# Shaping an antibody interface against a YopX domain protein

Target, a YopX protein domain-containing protein from Weeksellaceae: MKTIGYYRLRNKNKVEGFAKEIDGVTYFKGYNEFSWHENALQFDTIDIGIDILDKRNRRLFTNDIVLYKVSKKPFLRTGFVVYEPKLKEFGIVDQQSFHFTPFYVEGLCLFDHDKLEVISHLFTKKEKTK

Starting antibody Fv: VH: QVQLVQSGAEVKKPGASVKVSCKGSGYTSSLDGSHWVRQAPGQRLEWIGEILLLYGITRYNQKFKGRVTLTVDISASTAYMELSSLRSEDTAVYYCARSSYERLAMEIWGQGTLVTVSS VL: DVVMTQSPLSLPVTPGEPASISCRSSQSLVNDDGNNLLNWYLQKPGQSPQLLIYGASNRFSGVPDRFSGSGSGTDFTLKISRVEAEDVGVYYCMQGLHGPDTFGQGTKVEIK

Computed backbone of the complex, before any changes:
Amino acid sequence: MKTIGYYRLRNKNKVEGFAKEIDGVTYFKGYNEFSWHENALQFDTIDIGIDILDKRNRRLFTNDIVLYKVSKKPFLRTGFVVYEPKLKEFGIVDQQSFHFTPFYVEGLCLFDHDKLEVISHLFTKKEKTK
Amino acid sequence: QVQLVQSGAEVKKPGASVKVSCKGSGYTSSLDGSHWVRQAPGQRLEWIGEILLLYGITRYNQKFKGRVTLTVDISASTAYMELSSLRSEDTAVYYCARSSYERLAMEIWGQGTLVTVSS
Amino acid sequence: DVVMTQSPLSLPVTPGEPASISCRSSQSLVNDDGNNLLNWYLQKPGQSPQLLIYGASNRFSGVPDRFSGSGSGTDFTLKISRVEAEDVGVYYCMQGLHGPDTFGQGTKVEIK
């Protein structure tokens, strides 16, 4: 089976571009580039892409801050996308309680796609509000 | 079993800052958290905030917003709480406590650090 | 902030007798999964707090089975089936669902 990995490449809080890995070969695309190539970008940090799109068809990455709603639950909440190595699972940690909810249980996504929206990143400095 | 050892008692003047350390063995999950809780003499426990040990992400009690900073030094296996602009009502025993994502409860507590703020 | 109200605030007991402590929250503590994010802690004299019950009804490792928790939503109870001398101290309920986490006033259990 072919394995496709997606990555967001950063230096601290600046996105330099993206990578995808197909069958052990890594391709890179700088932020302002339109084509994938094999020339490595310079980066110090990797966010891991997951095979889930938000309501605007943007790929989710670890360290994204999202609006989200658990299916069959009433409230829209804010959380951040994480990978938990002990569980080998991706999910959302709620901003208020730090409760972790995995994206999938037995192949079923727990979140409403039409309510899932990337709104910021953990590495983006939030503007001050009064 | 993880044991949490806090730094020693401190005496401070109003307006100063204090930084309390909490050393424990490593973490088992990226979602393990370090909580900070204080108790003024004769008062109830009061939650200050939590930091996720691996991610460094914090949530704070708004009562302390702007005066408290939680940090982690992963290489030293140590969490820190810094409280600035100290007032006499900040006199309390300050506890750190470790939580797990499975139980969302403060399972292991440090011994406490007395911070006394007096002029 | 969610207000946690404990009753009674002082509870003198005779050793071997049962004890019951009530905790009421100003908002429901049921999360999206149906779990109650309500914990009970004991602070023995001169000691740090220790976890007794998590998720309203689950005993933490090493906690004697004479301790039990029950309740859902806004009303919760901690019971001690037979109080022992080592059970003296201040009992706190705490909610972790609605930021900030908040504690009850505490219930001081002491031997008559």

The site is a stretch of target strands with loops around it. The strands present hydrophobic side chains, including F80, V82, V93, F98 and F100, alongside the polar R77, E84 and H99, while the loops supply K73, K86, L87, Q96 and S97. The starting antibody meets this surface mostly through its three heavy-chain CDR loops. Numbering is sequential along each chain and follows no antibody scheme.

All structures and binding changes here are computed predictions, not experimental observations. Each step is compared with the working design, the best one up to that point.

## The heavy-chain loops over target F98 and F100

Heavy-chain L31W, applied to the starting design, yields a far looser predicted binder. The leucine, in CDR-H1, rests against target F100, and with tryptophan there the antibody has no reliable placement on the target. The indole may be too large for the space, though there are no new contacts to confirm that. Leucine stays.

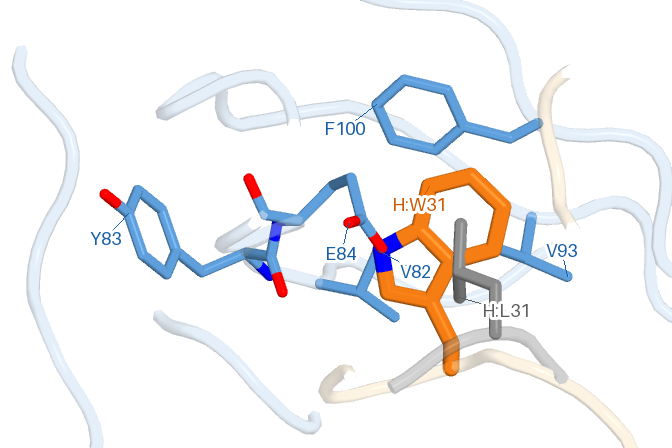
Heavy-chain L31W, with the old side chain in gray, the new one in orange, and target residues including V82, E84, V93 and F100 in blue. In every panel, a dashed line is a polar contact in that particular model; the text follows the consensus of the predictions, so the two can differ.

In the mutant combining heavy-chain E50I and Y101H, predicted binding is greatly diminished. E50 in CDR-H2 lies against target F98, and Y101 in CDR-H3 against target L87. The edits remove a charge from one position and put a smaller, more polar ring at the other. No dependable complex emerges, so we cannot tell which does the damage, and both are dropped.

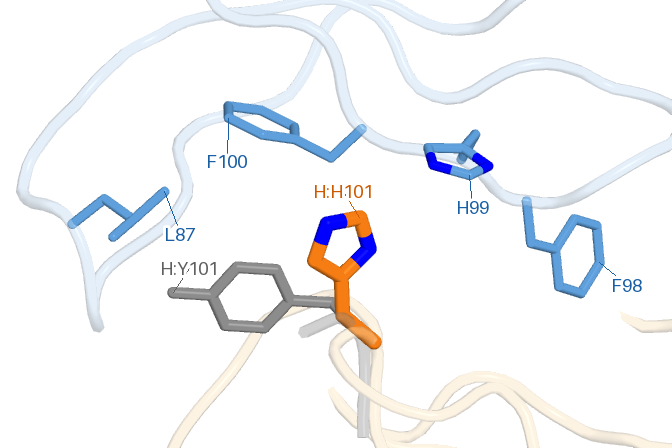
Heavy-chain Y101H, shown with target L87, F98, H99 and F100.

As a result of heavy-chain R59L, computed affinity falls sharply. This CDR-H2 arginine hydrogen-bonds to the backbone of target Q96 while lying along target S97 and F98. Leucine is shorter and its side chain cannot donate a hydrogen bond, which may be why the variant's binding position is uncertain. Arginine is retained.

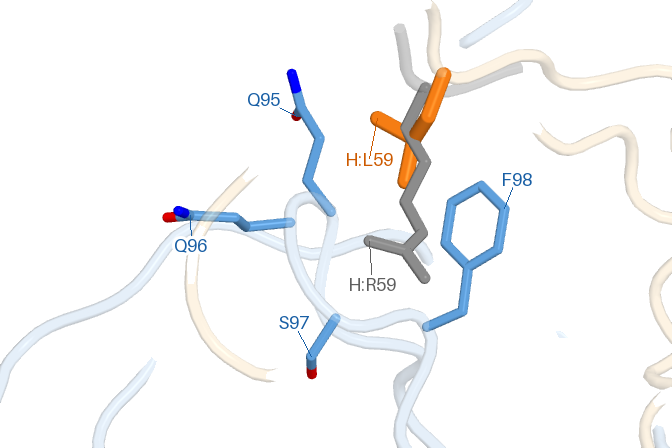
Heavy-chain R59L beside target Q95, Q96, S97 and F98.

## CDR-H3 and CDR-L1 around target H99 and R77

With heavy-chain L104K and light-chain L37K present together, modelled binding appears enhanced. In CDR-H3, L104 leans on target H99, whereas K104 lies against target F98. In CDR-L1, L37 has no lasting contact with the target, and K37 just reaches target H99. Lysine's long methylene chain can pack against a ring while its charged tip stays solvated, which may suit this spot. The gain belongs to the pair, and both edits enter the working design.

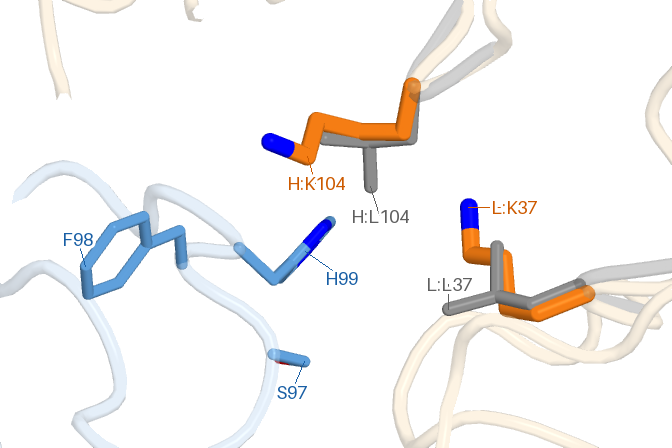
Heavy-chain L104K and light-chain L37K, with target S97, F98 and H99.

For light-chain D32K, the predicted verdict is strongly destabilizing for binding. This CDR-L1 aspartate forms a salt bridge with target R77 and meets target K73 through packing and a backbone hydrogen bond. The lysine variant cannot be placed with confidence. Repulsion is the natural inference, since the edit puts a positive charge beside basic target residues. It is not kept.

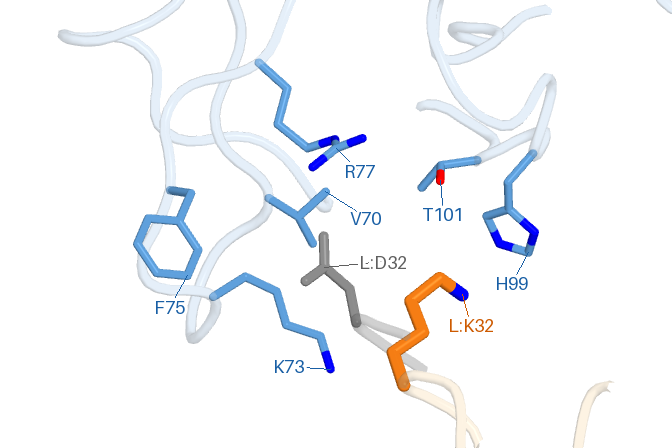
Light-chain D32K among target residues including V70, K73, F75 and R77.

The variant with heavy-chain R59Y and light-chain D32Q is predicted to underperform the working design by a wide margin. It gives up both the arginine that bonds to the target Q96 backbone and the aspartate that pairs with target R77, and it has no trustworthy bound structure. Given R59L, losing the arginine could be explanation enough, but the glutamine's own effect is unknown. Neither edit goes forward.

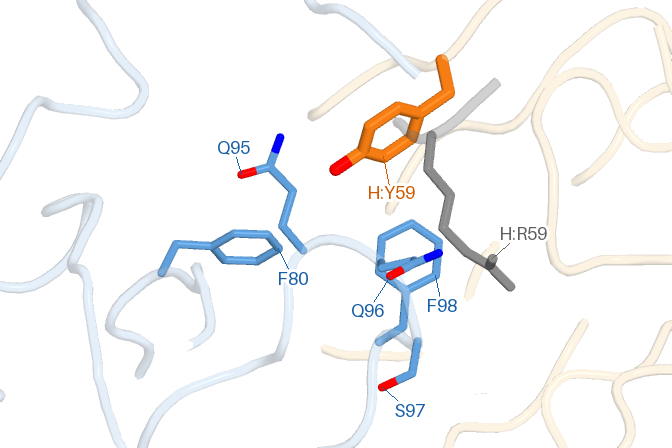
Heavy-chain R59Y, with target F80 and the stretch from Q95 to F98.

## The hydrophobic strands and the edge at target E84

Heavy-chain L31Y, applied to the working design, yields a looser predicted binder. L31 by now touches target E84, V93 and F100. Tyrosine keeps those neighbours and adds target V82, but nearby heavy-chain S29 loses its hydrogen bond to target E84. Taken with L31W, this suggests that a bulky ring here disturbs the seating of CDR-H1, so leucine remains.

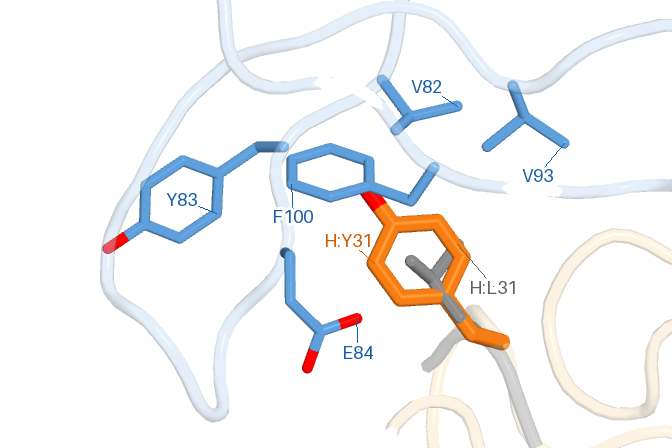
Heavy-chain L31Y against target V82, Y83, E84, V93 and F100.

In the heavy-chain Y101F mutant, computed binding is essentially preserved. The tyrosine sits against target K86 and L87, while phenylalanine keeps L87 and exchanges K86 for target F100. The hydroxyl therefore seems to bring little net benefit. With nothing clearly gained, the working design keeps its tyrosine.

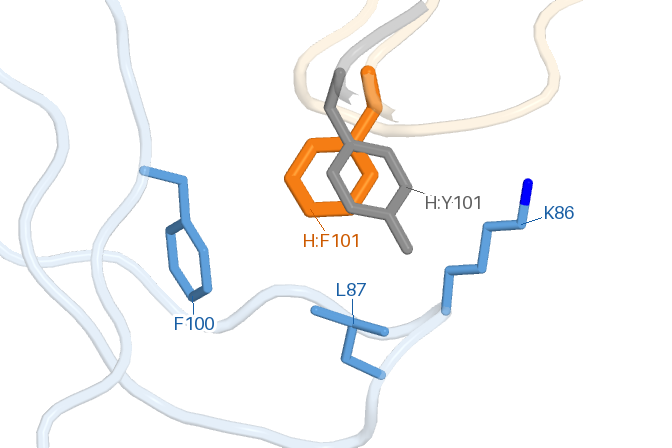
Heavy-chain Y101F near target K86, L87 and F100.

As a result of heavy-chain L52W, predicted affinity drops steeply. This CDR-H2 leucine nestles against target F80 and F98, a good chemical match for a branched aliphatic side chain. Tryptophan is also hydrophobic, yet it leaves the binding geometry unresolved, plausibly because those rings allow no room for it. The edit is discarded.

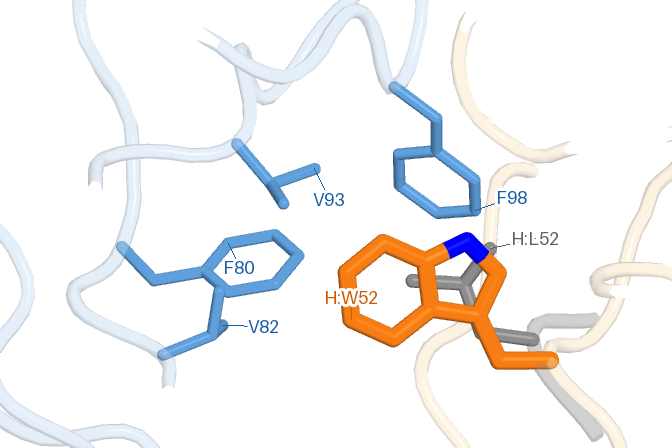
Heavy-chain L52W, with the variant laid onto the earlier design's pose, beside target F80, V82, V93 and F98.

In the presence of heavy-chain Y101L, modelled binding appears stronger. Where tyrosine meets target K86 and L87, leucine meets target E84, L87 and F100. Phenylalanine also reaches F100 without any gain, so that contact alone is an unlikely explanation. More probably the smaller, branched side chain fits better between target E84 and L87 than a flat ring does. Y101L joins the working design.

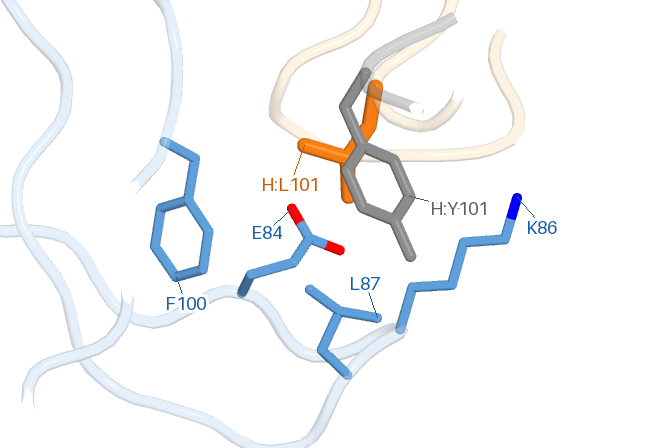
Heavy-chain Y101L, with target E84, K86, L87 and F100.

The edit heavy-chain Y55W is computed to be destabilizing for binding. The CDR-H2 tyrosine rests on target V82, and tryptophan holds that contact while extending to target N63 and L122. These contacts do not explain the loss, and they show that touching more of the target need not improve a design. Tyrosine stays.

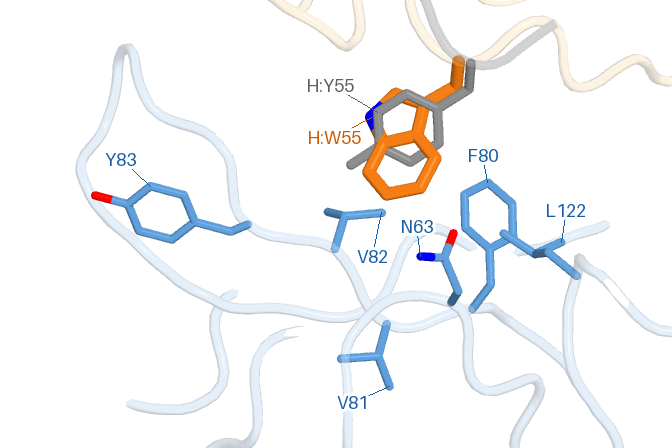
Heavy-chain Y55W among target residues including N63, V82, Y83 and L122.

## Both chains along target Q96 to H99

The light-chain L97F variant underperforms the working design in predicted binding. L97, in CDR-L3, only grazes target S97, and phenylalanine merely brushes target S97 and R77. The larger ring apparently finds no snug surface to repay its bulk, although such faint contacts leave the cause unclear. Leucine is kept.

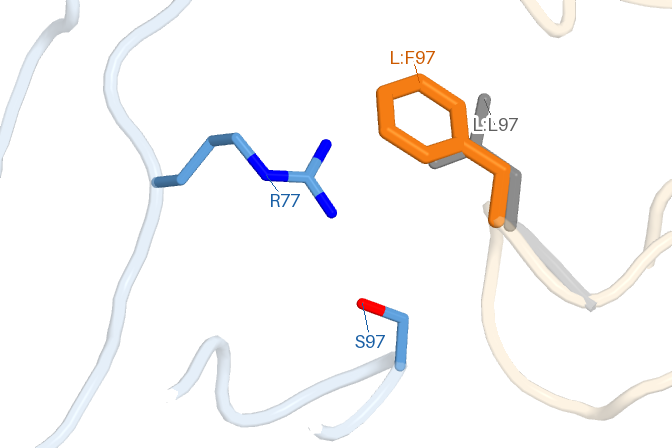
Light-chain L97F beside target R77 and S97.

Light-chain K37V, applied to the working design, yields a binder expected to be looser. The lysine's glancing contact with target H99 disappears with valine, and heavy-chain K104 also comes off target F98. Neither valine nor the original leucine makes a steady target contact from here, so lysine's reach or charge probably matters, perhaps partly by positioning CDR-H3. K37 remains.

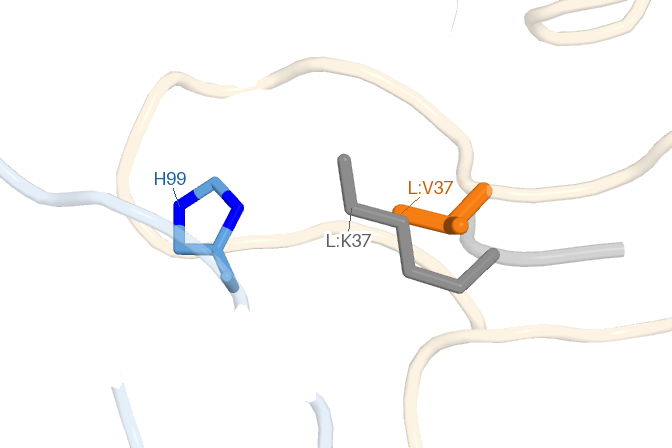
Light-chain K37V, shown with target H99.

In the heavy-chain R59G mutant, predicted binding is severely diminished. The hydrogen bond to the target Q96 backbone goes, and the packing along target Q96, S97 and F98 shrinks to a faint touch on F98. Heavy-chain L54 and Y55 pick up target P85 and N63 respectively, without making up the difference. As with leucine here, the likely problem is the loss of a side chain that both packs and donates a hydrogen bond at long reach. Arginine stays.

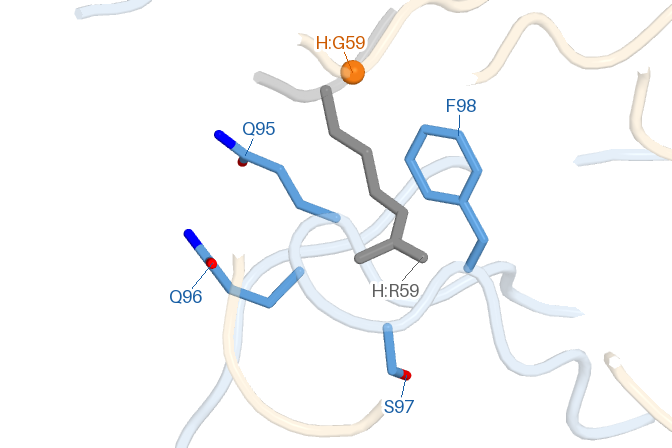
Heavy-chain R59G, with target Q95, Q96, S97 and F98.

## CDR-H1 and CDR-L1 at the flanks

As a result of heavy-chain S29M, computed affinity decreases. The serine in CDR-H1 hydrogen-bonds to target E84, whereas methionine only skims target P85. Heavy-chain L54 also gains contact with P85. A small hydroxyl is a good partner for a carboxylate, and the new nonpolar contacts seem a poor exchange for it. The edit is set aside.

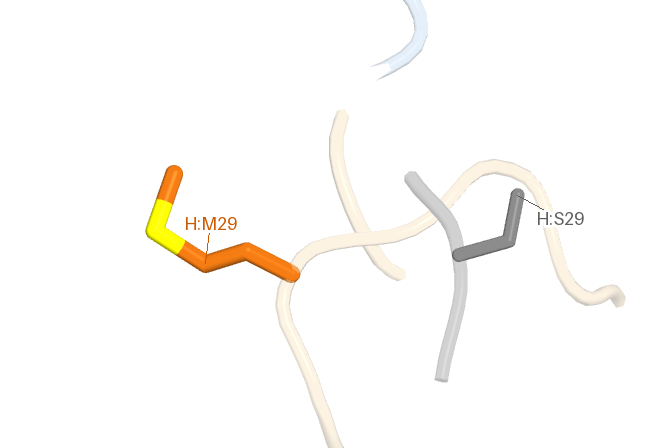
Heavy-chain S29M, with the old binder laid onto the new pose and no target residue close enough to be drawn.

With light-chain D32N in place, modelled binding appears enhanced. The aspartate touches target V70 and K73 and forms the salt bridge with target R77, while asparagine keeps only V70. The gains come in CDR-L3, where light-chain L97 and H98 settle against target F75 and L97 makes a backbone hydrogen bond with target R77. Heavy-chain L101, meanwhile, loses target F100. One reading is that a neutral side chain of the same size frees R77 to engage CDR-L3, without the repulsion a lysine would bring. D32N is carried forward.

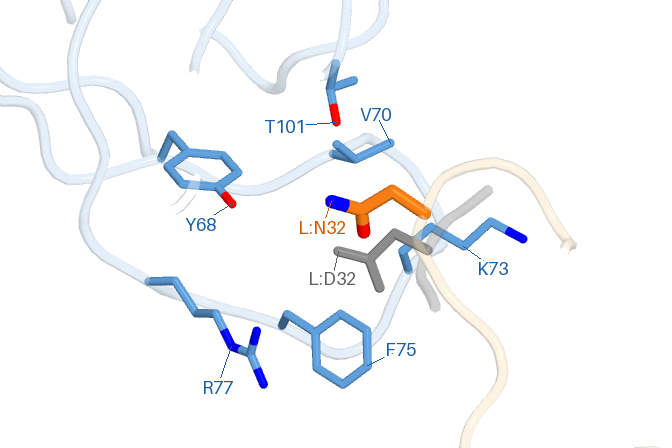
Light-chain D32N among target residues including V70, K73, F75 and R77.

For light-chain N32D together with light-chain G96S, the predicted verdict is destabilizing for binding. The restored aspartate regains target K73 and the salt bridge with target R77, but light-chain L97 and H98 leave target F75, and the backbone hydrogen bond between L97 and R77 is lost. In CDR-L3, serine keeps the backbone hydrogen bond that G96 makes with target H99. This largely reverses the previous step, which points to the aspartate, although the serine's share cannot be separated. Neither edit is kept.

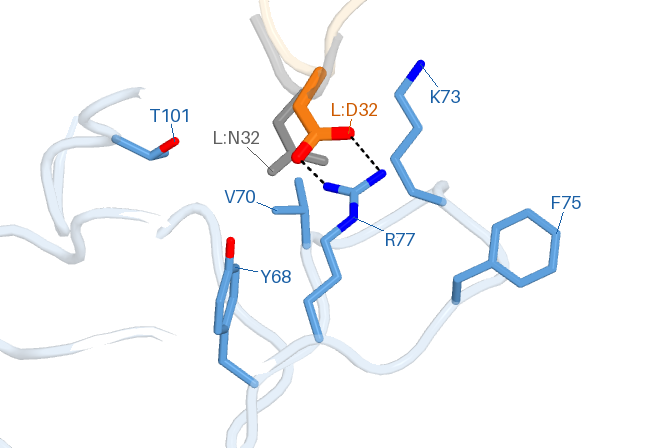
Light-chain N32D, with target residues including V70, K73, F75 and R77.

## The interface as a whole

The best design carries heavy-chain Y101L and L104K with light-chain D32N and L37K. It is predicted to bind far better than the start, and its interface is modelled with confidence.

Its sequence: VH: QVQLVQSGAEVKKPGASVKVSCKGSGYTSSLDGSHWVRQAPGQRLEWIGEILLLYGITRYNQKFKGRVTLTVDISASTAYMELSSLRSEDTAVYYCARSSLERKAMEIWGQGTLVTVSS VL: DVVMTQSPLSLPVTPGEPASISCRSSQSLVNNDGNNKLNWYLQKPGQSPQLLIYGASNRFSGVPDRFSGSGSGTDFTLKISRVEAEDVGVYYCMQGLHGPDTFGQGTKVEIK

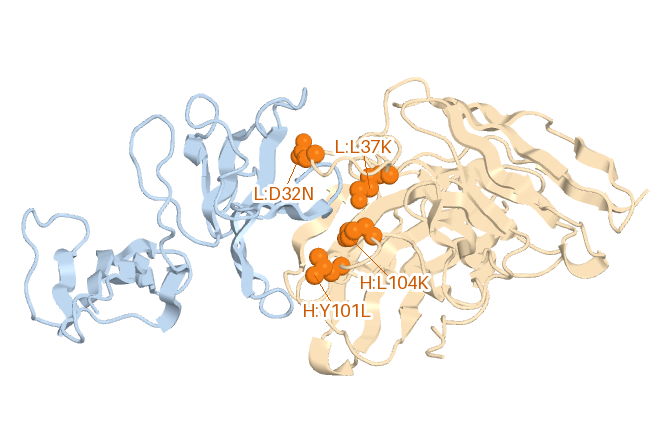
The whole final complex, with the target in pale blue, the antibody in pale orange, and the side chains that differ from the start as orange spheres.

At the centre of the site, the predictions favor moderately sized aliphatic side chains against the target's hydrophobic strands. Heavy-chain L31 covers target V93 and F100, heavy-chain L52 meets target F98, and heavy-chain L101 fits against target E84 and L87. They strongly favor arginine at heavy-chain 59, bonded to the target Q96 backbone and lying along Q96 to F98. They also favor tyrosine over tryptophan at heavy-chain 55, on target V82, and the pair of lysines at heavy-chain 104 and light-chain 37, near target F98 and H99. Heavy-chain E50 and I57 add packing on target F98, though neither is tested alone.

At the flanks, small polar side chains are preferred. Serine suits heavy-chain 29, although in the final model it rests on target K86, leaving the untested heavy-chain S30 to hydrogen-bond to target E84. Heavy-chain E102, also untested, pairs with target K86. Asparagine is the favored choice at light-chain 32, where it accompanies a CDR-L3 that lies against target F75 and hydrogen-bonds to target R77, Q96 and H99.

The predictions argue against larger aromatic side chains at heavy-chain 31, 52 and 55 or light-chain 97, against replacing heavy-chain R59, and against valine at light-chain 37 or lysine at light-chain 32. They also favor judging an edit across the whole interface, since an added contact, or even a salt bridge, can come at the expense of contacts made by its neighbours.